The target is a Rikenellaceae protein annotated as a branched-chain amino acid aminotransferase/4-amino-4-deoxychorismate lyase. The site is an exposed strand together with a neighbouring helix and loops, and the binder is a 67-residue minibinder.

Target sequence: MCLCVETIRIADGGLPSPEILALHRERIDRTCRGLYGLTGGFGPEAALAAVPVPPALRSGVVKCRVVYGPSGIVKVEYQPYVPPRIGSLLAVADDDAEYAYKYCDRSRLTVWHERAVAAGCGDALIVRRGRVTDTTFCNVAFRVAGGSPEVWHTPAEPLLRGTMREYLLRRRTVTVRDIPVSALTDGFYDLAALFNAMNGFGSLILPVGRIMSAL

Starting binder: MARFFKDNLNLRFRISRDGLTPVFVFEPKPGVSIEQVLPEPPFTEEEYEEAMEDFLEHPEEYEDLRF

Predicted structure:
């Protein structure tokens, strides 16, 4: 069974902006067409209307998971969200890394993450053919050192084309670049930003010196 | 497994990955499309409170429990 998930940020019981919901819809459409062979997907708005945020979770930040397959929505989950504290990354090589759809089965991502934790790091940064991709939970961007105004680059070929990444690209907050792993140690970049649907740009920042190597 | 039932949905709980918080899990009953469950809230506030109290009193009956 090949299930997929949309992770949707709920703040104070409220849905994300129409722009963010449209990005979730676009990813659902791509998954349903590309992976399930369907003509299109469902609207996340209808799922959230049918299964509203529980009353106990109508303040603060809540993580909504919409799990779906070829026959439709399998379940909707809600939980309070606590942002992770990630102070370091372990760069790990995997030249065959593929994760083109947001699979509910995270077993391959978990293997990378557990390697990083065993090494004392907060998450893994996956390097494919010498180029930076994603962490196990986040897309990434890197700040060009010494620039004013700030310039942020995000990998041109991530593992997952996340909704927050697409949002940031459309707003030109980040621009795509092919980022060789050597750029993390030669002084070209000074900061890394980690982001996903739950953690907006700027919420998880670390110096590139906190990226350790297992390459 | 499911503690509370409505016409078209089951409400269940599991423990989050970090082991600290309950996760509300809504599953459609067999043969039901969740997009067709409209427009009423599936559970009242009292039912949610009762379900949470039951979970806190009987944590061993929930998926993914960690001790």

All structures and outcomes here are unverified predictions, computed rather than measured.

At the start, the binder's second strand runs along the target's, with backbone hydrogen bonds from binder F24 to target Y78 and from binder F26 to target V76. Binder loops and a helix lie against the target's A50, V51, P52, P54 and P55. Each step mutates the parent, meaning the best design so far.

Step 1 introduces E to R at position 35 and L to R at position 38, and the predicted affinity is about conserved. Both are binder loop positions. Neither side chain at 35 holds a steady contact, and R38 only grazes target A50, as the leucine did, so the new charges seem to find no partner. The parent stays.

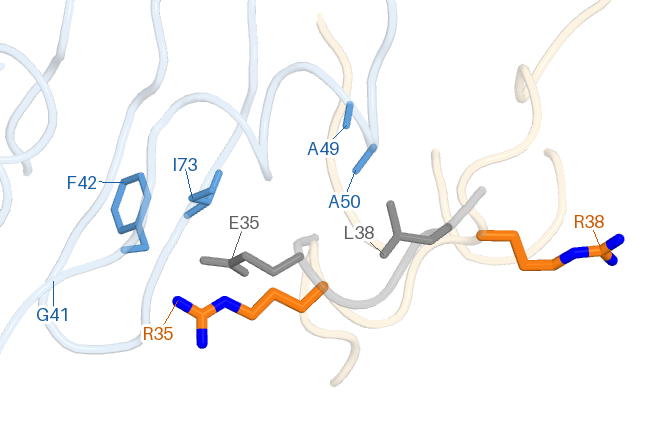
E to R at 35 and L to R at 38 near target F42, A50 and I73, with old side chains gray, new ones orange and target residues blue. Each close-up shows one of several predicted models, with close polar atoms joined by dashes; the text goes by what most predictions agree on, which may be fewer bonds.

Step 2 combines S to D at position 16, F to L at position 26 and P to R at position 42, which are predicted to strengthen the association. On the binder's first strand, D16 hydrogen-bonds to target Q79, which serine hardly reached. Loop residue R42 trades proline's contact with target P52 for a hydrogen bond to the backbone of target A50. The smaller L26 keeps its backbone bond and its contacts with target V51 and Y78 but loses P54. The new polar contacts may explain the gain, though no mutation is isolated. This design becomes the parent.

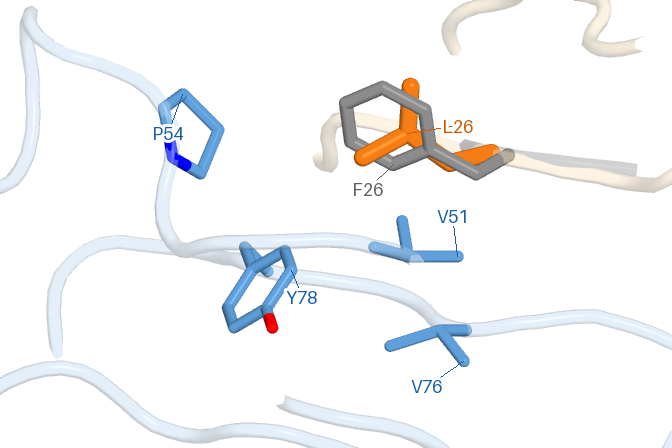
F to L at 26 beside target V51, P54, V76 and Y78.

Step 3 carries V to W at position 23, R to Y at position 42 and F to V at position 67, and the modelled complex appears far less stable. The variant cannot be placed reliably, so only the parent's contacts offer clues. Binder V23 lies against target E77 and Q79, where tryptophan may be too bulky. Tyrosine may not reproduce arginine's bond to target A50, and valine has less reach than the terminal F67, which touches target L3, K75 and C104. The parent stays.

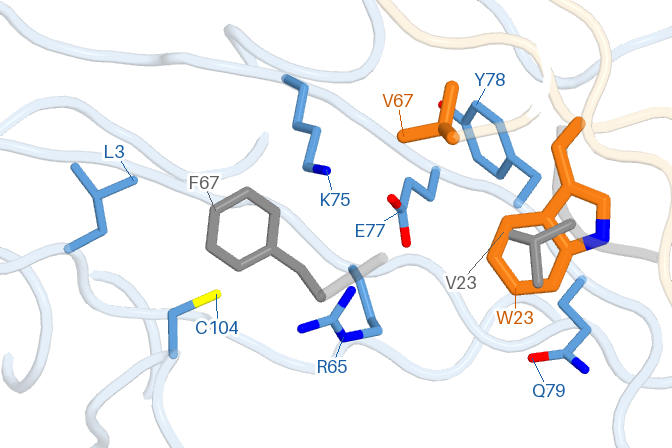
V to W at 23 and F to V at 67, with target L3, K75, E77, Q79 and C104.

Step 4 introduces R to Q at position 17 and F to L at position 24, and the predicted affinity is severely compromised. The binding geometry becomes uncertain. Binder R17 sat against target R106, so removing its charge should relieve repulsion. Suspicion falls more on losing the F24 ring, which spans target P54, L57 and Y78. Neither mutation is kept.

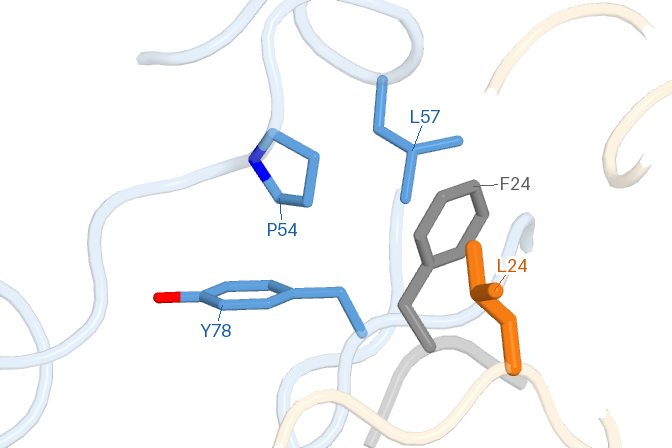
F to L at 24 beside target P54, L57 and Y78.

In step 5, R to D at position 17, I to L at position 34 and L to W at position 38 are predicted to weaken the association greatly. No dependable placement emerges, even though aspartate could in principle attract target R106. Binder I34 nestles against target V51 and I73, where leucine's different branching may fit poorly, and tryptophan adds bulk near target A50. The parent stays.

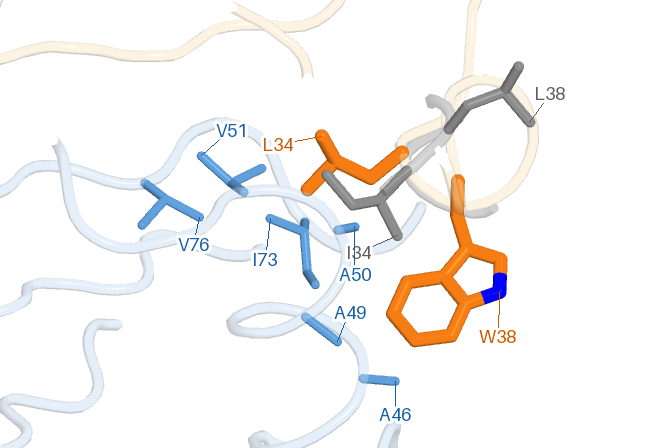
I to L at 34 and L to W at 38 near target A50, V51 and I73.

With R to F at position 14 and F to M at position 24, the modelled complex of step 6 appears far less stable. Its arrangement is unresolved. Phenylalanine cannot keep binder R14's salt bridge to target E77, although it removes a like charge near target R65. Methionine is hydrophobic but flexible, and may be a poor substitute for the flat ring at 24. Both are dropped.

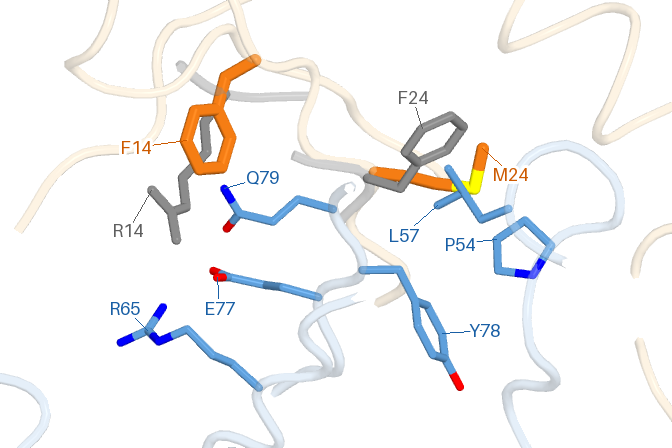
R to F at 14 and F to M at 24, with target P54, L57, R65, E77 and Y78.

Step 7 introduces P to D at position 28, R to S at position 42 and Y to L at position 48, and the expected affinity falls sharply. The model settles on no trustworthy position for the binder. Its P28 only skimmed target V74, but serine is probably too short for the bond R42 made, and leucine offers less surface than the helix residue Y48 laid over target P54 and P55. The parent stays.

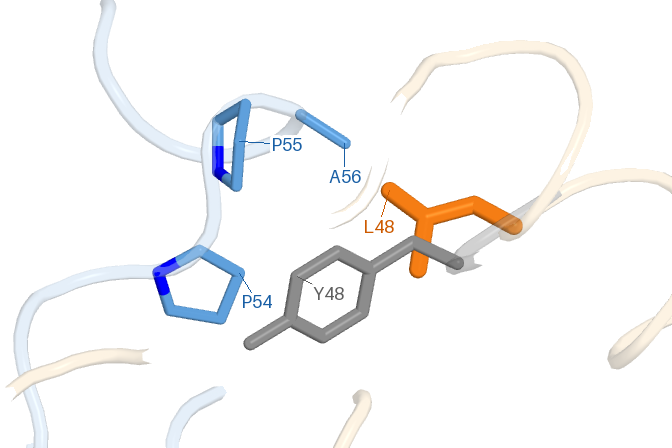
Y to L at 48 near target P54, P55 and A56, with the variant laid onto the parent's pose.

In step 8, R to Y at position 14, R to A at position 17 and E to D at position 45 are predicted to weaken the association greatly. Again the placement is unreliable. The binder gives up the charge that paired with target E77, loses its side-chain reach toward target R106 and shortens a helix residue that touched target P55. Their separate costs are unknown, and none is kept.

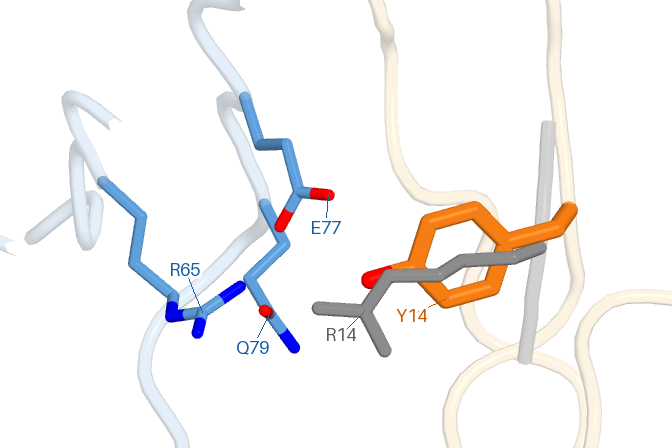
R to Y at 14 near target R65, E77 and Q79.

Carrying L to K at position 9 and E to K at position 27, the modelled complex of step 9 appears far less stable. With no credible geometry to inspect, the chemistry suggests two problems. A charge replaces the binder leucine resting on nonpolar target V51, and a lysine replaces the glutamate beside target K75, inviting repulsion. The parent stays.

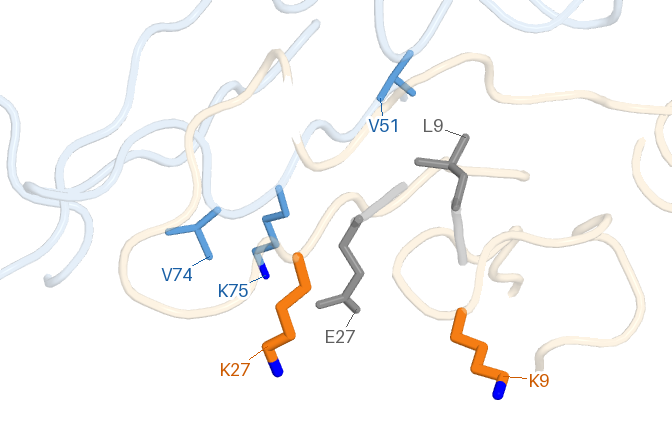
L to K at 9 and E to K at 27, with target V51, V74 and K75.

Step 10 introduces D to G at position 16, L to F at position 26 and P to S at position 41, leaving the predicted affinity roughly conserved. Binder F26 regains target P54, while G16 loses the hydrogen bond to target Q79 and position 41 stays out of steady contact. Binder F24 also slips off the side chain of target Y78. Gains and losses may cancel, and the parent stays.

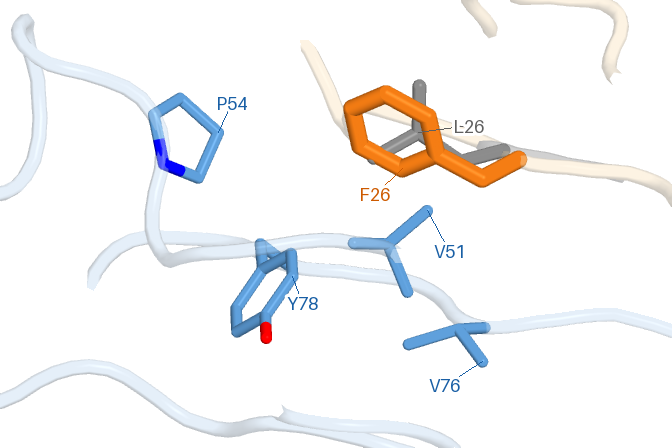
L to F at 26 beside target V51, P54, V76 and Y78.

In step 11, R to Q at position 14 and Y to L at position 48 are predicted to weaken the association greatly. The binder has no well-defined placement. Glutamine is polar but cannot form a salt bridge with target E77, and leucine again removes the ring covering target P54 and P55. Either could be responsible, and both are dropped.

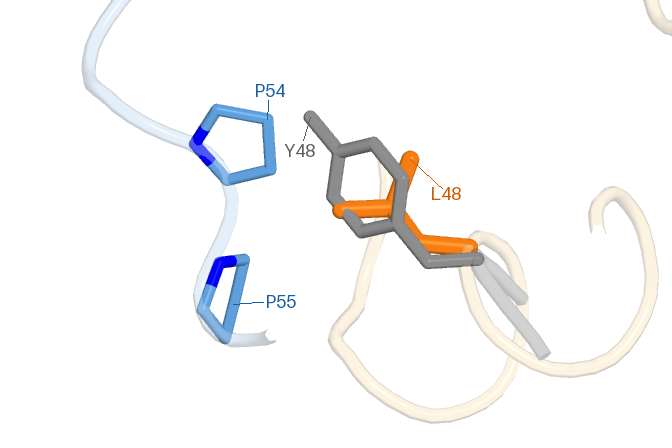
Y to L at 48 near target P54 and P55, with the variant laid onto the parent's pose.

With V to D at position 25 and E to L at position 27, the modelled complex of step 12 appears far less stable. Its geometry is too uncertain to read. Binder V25 lay against target E77, so aspartate would bring like charges together, and it suits a strand less well than valine. Leucine at 27 removes an acid beside target K75. The parent stays.

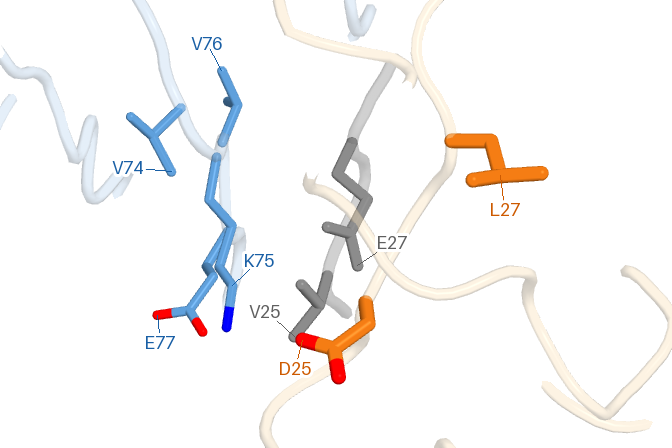
V to D at 25 and E to L at 27 along target V74, K75, V76 and E77.

Step 13 introduces L to F at position 26 and P to R at position 59, and the predicted affinity is greatly improved. The ring again reaches target P54 as well as V51 and Y78. Binder D18 takes over from D16 in bonding to target Q79, binder P22 meets target P80, and binder E35 meets target F42. Binder R14 loses both its salt bridge to target E77 and its proximity to target R65.

Neither residue at 59, in the binder's helix, holds a target contact, so any effect there is presumably indirect, perhaps through relieving proline's strain on the helix. F26 brought no net gain in step 10, so the ring cannot be given sole credit. This design becomes the parent.

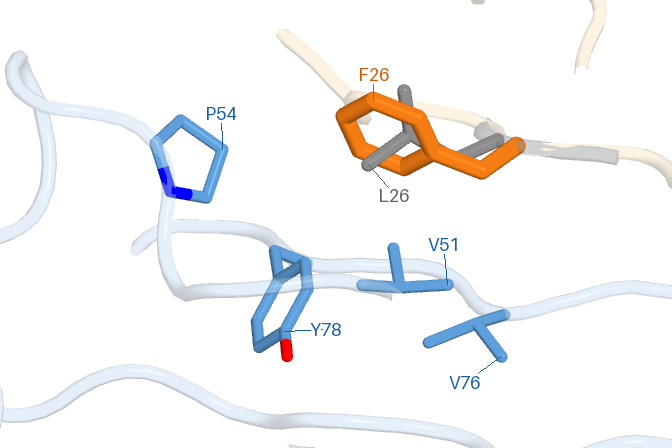
L to F at 26 among target V51, P54, V76 and Y78.

In step 14, F to A at position 24 and F to Y at position 26 are predicted to weaken the association greatly. No reliable arrangement is found. Alanine strips away the ring against target P54 and L57, and tyrosine adds a hydroxyl in the largely nonpolar surroundings of target V51, P54 and Y78. The parent stays.

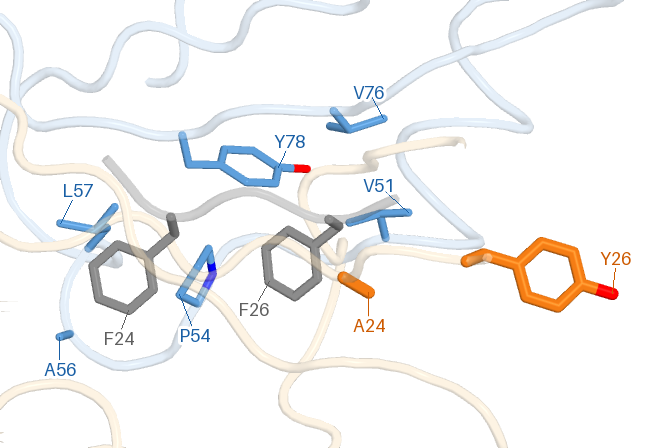
F to A at 24 and F to Y at 26 near target V51, P54, L57 and Y78, with the variant laid onto the parent's pose.

Carrying R to K at position 17 and F to Y at position 67, the modelled complex of step 15 appears far less stable. Neither position holds a steady contact in this parent, but binder K17 now approaches target R106. Binder R12 and R14 also come near target K75 and R65, respectively, and the contacts gained by binder D18, P22 and E35 vanish. The salt bridge to target E77 returns, apparently without offsetting these repulsions and losses. Both mutations are dropped.

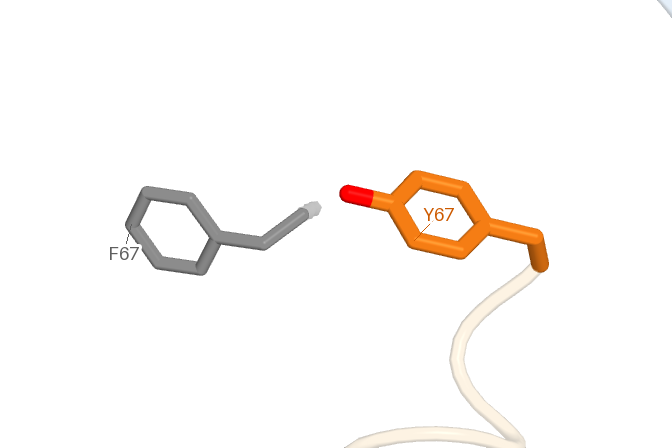
F to Y at 67, with the parent laid onto the new pose and no target residue close enough to draw.

Step 16 introduces E to A at position 40, M to L at position 52 and F to Y at position 67, and the predicted affinity is about conserved. Binder A40 gains a small nonpolar contact with target A50, binder L52 brushes target A56, and Y67 makes no steady contact. The tyrosine is thus tolerated in this combination, but the peripheral additions bring no clear benefit. The parent stays.

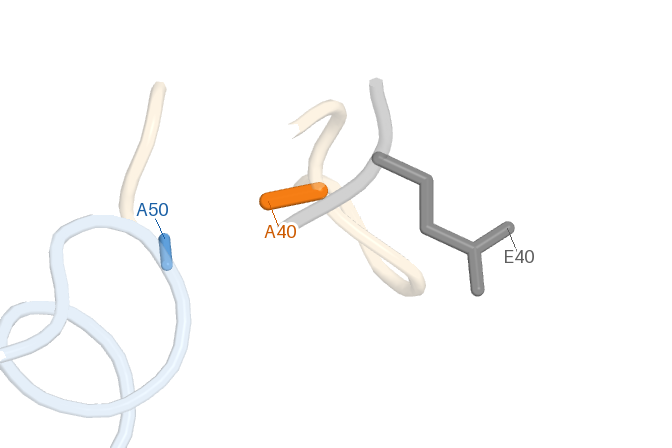
E to A at 40 beside target A50.

In step 17, L to I at position 9, R to K at position 66 and F to Y at position 67 are predicted to weaken the association greatly. These binder loop positions are out of steady contact, apart from Y67 grazing target R65, so local contacts explain little. As in step 15, binder R12 and R14 approach like charges, the salt bridge returns, and binder D18 and P22 disengage, suggesting a less favorable seating. None is kept.

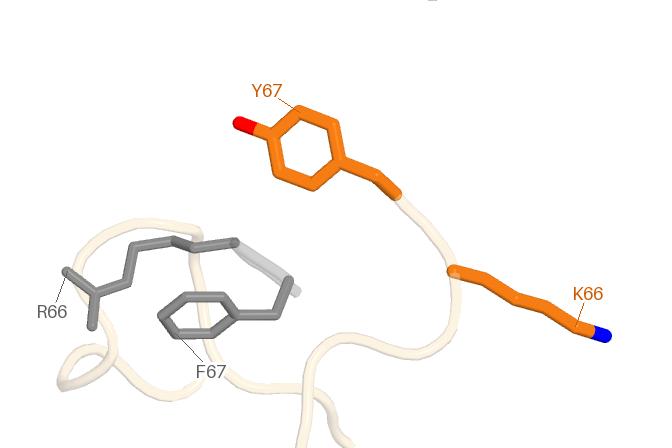
R to K at 66 and F to Y at 67, with the parent laid onto the new pose and no target residue close enough to draw.

With N to D at position 10, F to I at position 13 and F to Y at position 67, the modelled complex of step 18 appears less stable. None holds a target contact before or after. Binder E35 moves from target F42 to A46, and binder V37 meets target A50, but these shifts do not clearly explain the loss. The parent stays.

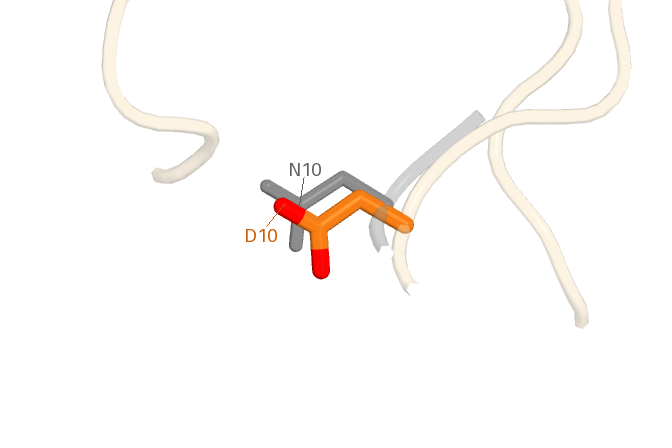
N to D at 10, with no target residue close enough to draw.

The best design overall comes from step 13 and is predicted to bind far better than the start. It carries S to D at position 16, P to R at position 42 and P to R at position 59, with phenylalanine restored at 26.

Final binder: MARFFKDNLNLRFRIDRDGLTPVFVFEPKPGVSIEQVLPEPRFTEEEYEEAMEDFLEHREEYEDLRF

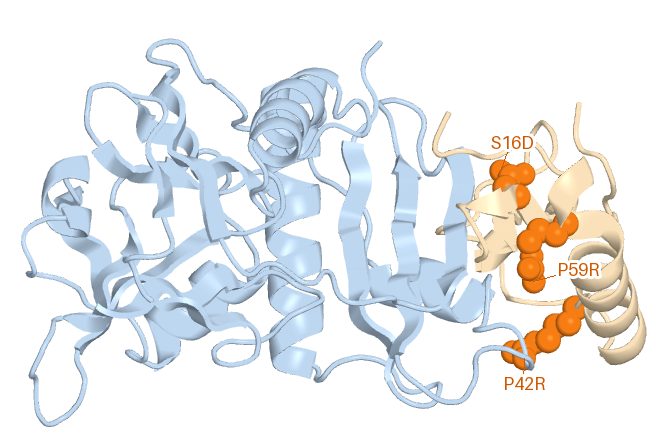
The whole final complex, with the target pale blue, the binder pale orange and side chains that differ from the start as orange spheres.

The predictions favor a binder strand paired with target V76 and Y78, with phenylalanines at binder positions 24 and 26 covering target V51, P54, L57 and Y78. Leucine can serve at 26, whereas every variant replacing F24 fares much worse. They also favor compact valines at binder 23 and 25, isoleucine at 34 against target V51 and I73, and tyrosine at 48 over target P54 and P55. At the edge, the favored design offers an aspartate, D18, to target Q79, sets T21 and P22 against target P80, and rests R42 on target P52.

The predictions discourage shrinking the aromatic side chains at 24 and 48, adding bulk at 23, placing an acid beside target E77 and bringing more positive charge toward target R65, K75 or R106. Variants replacing binder R14 also fare poorly, although the best design does without its salt bridge. Because every step changes several residues, these preferences are inferences from combinations.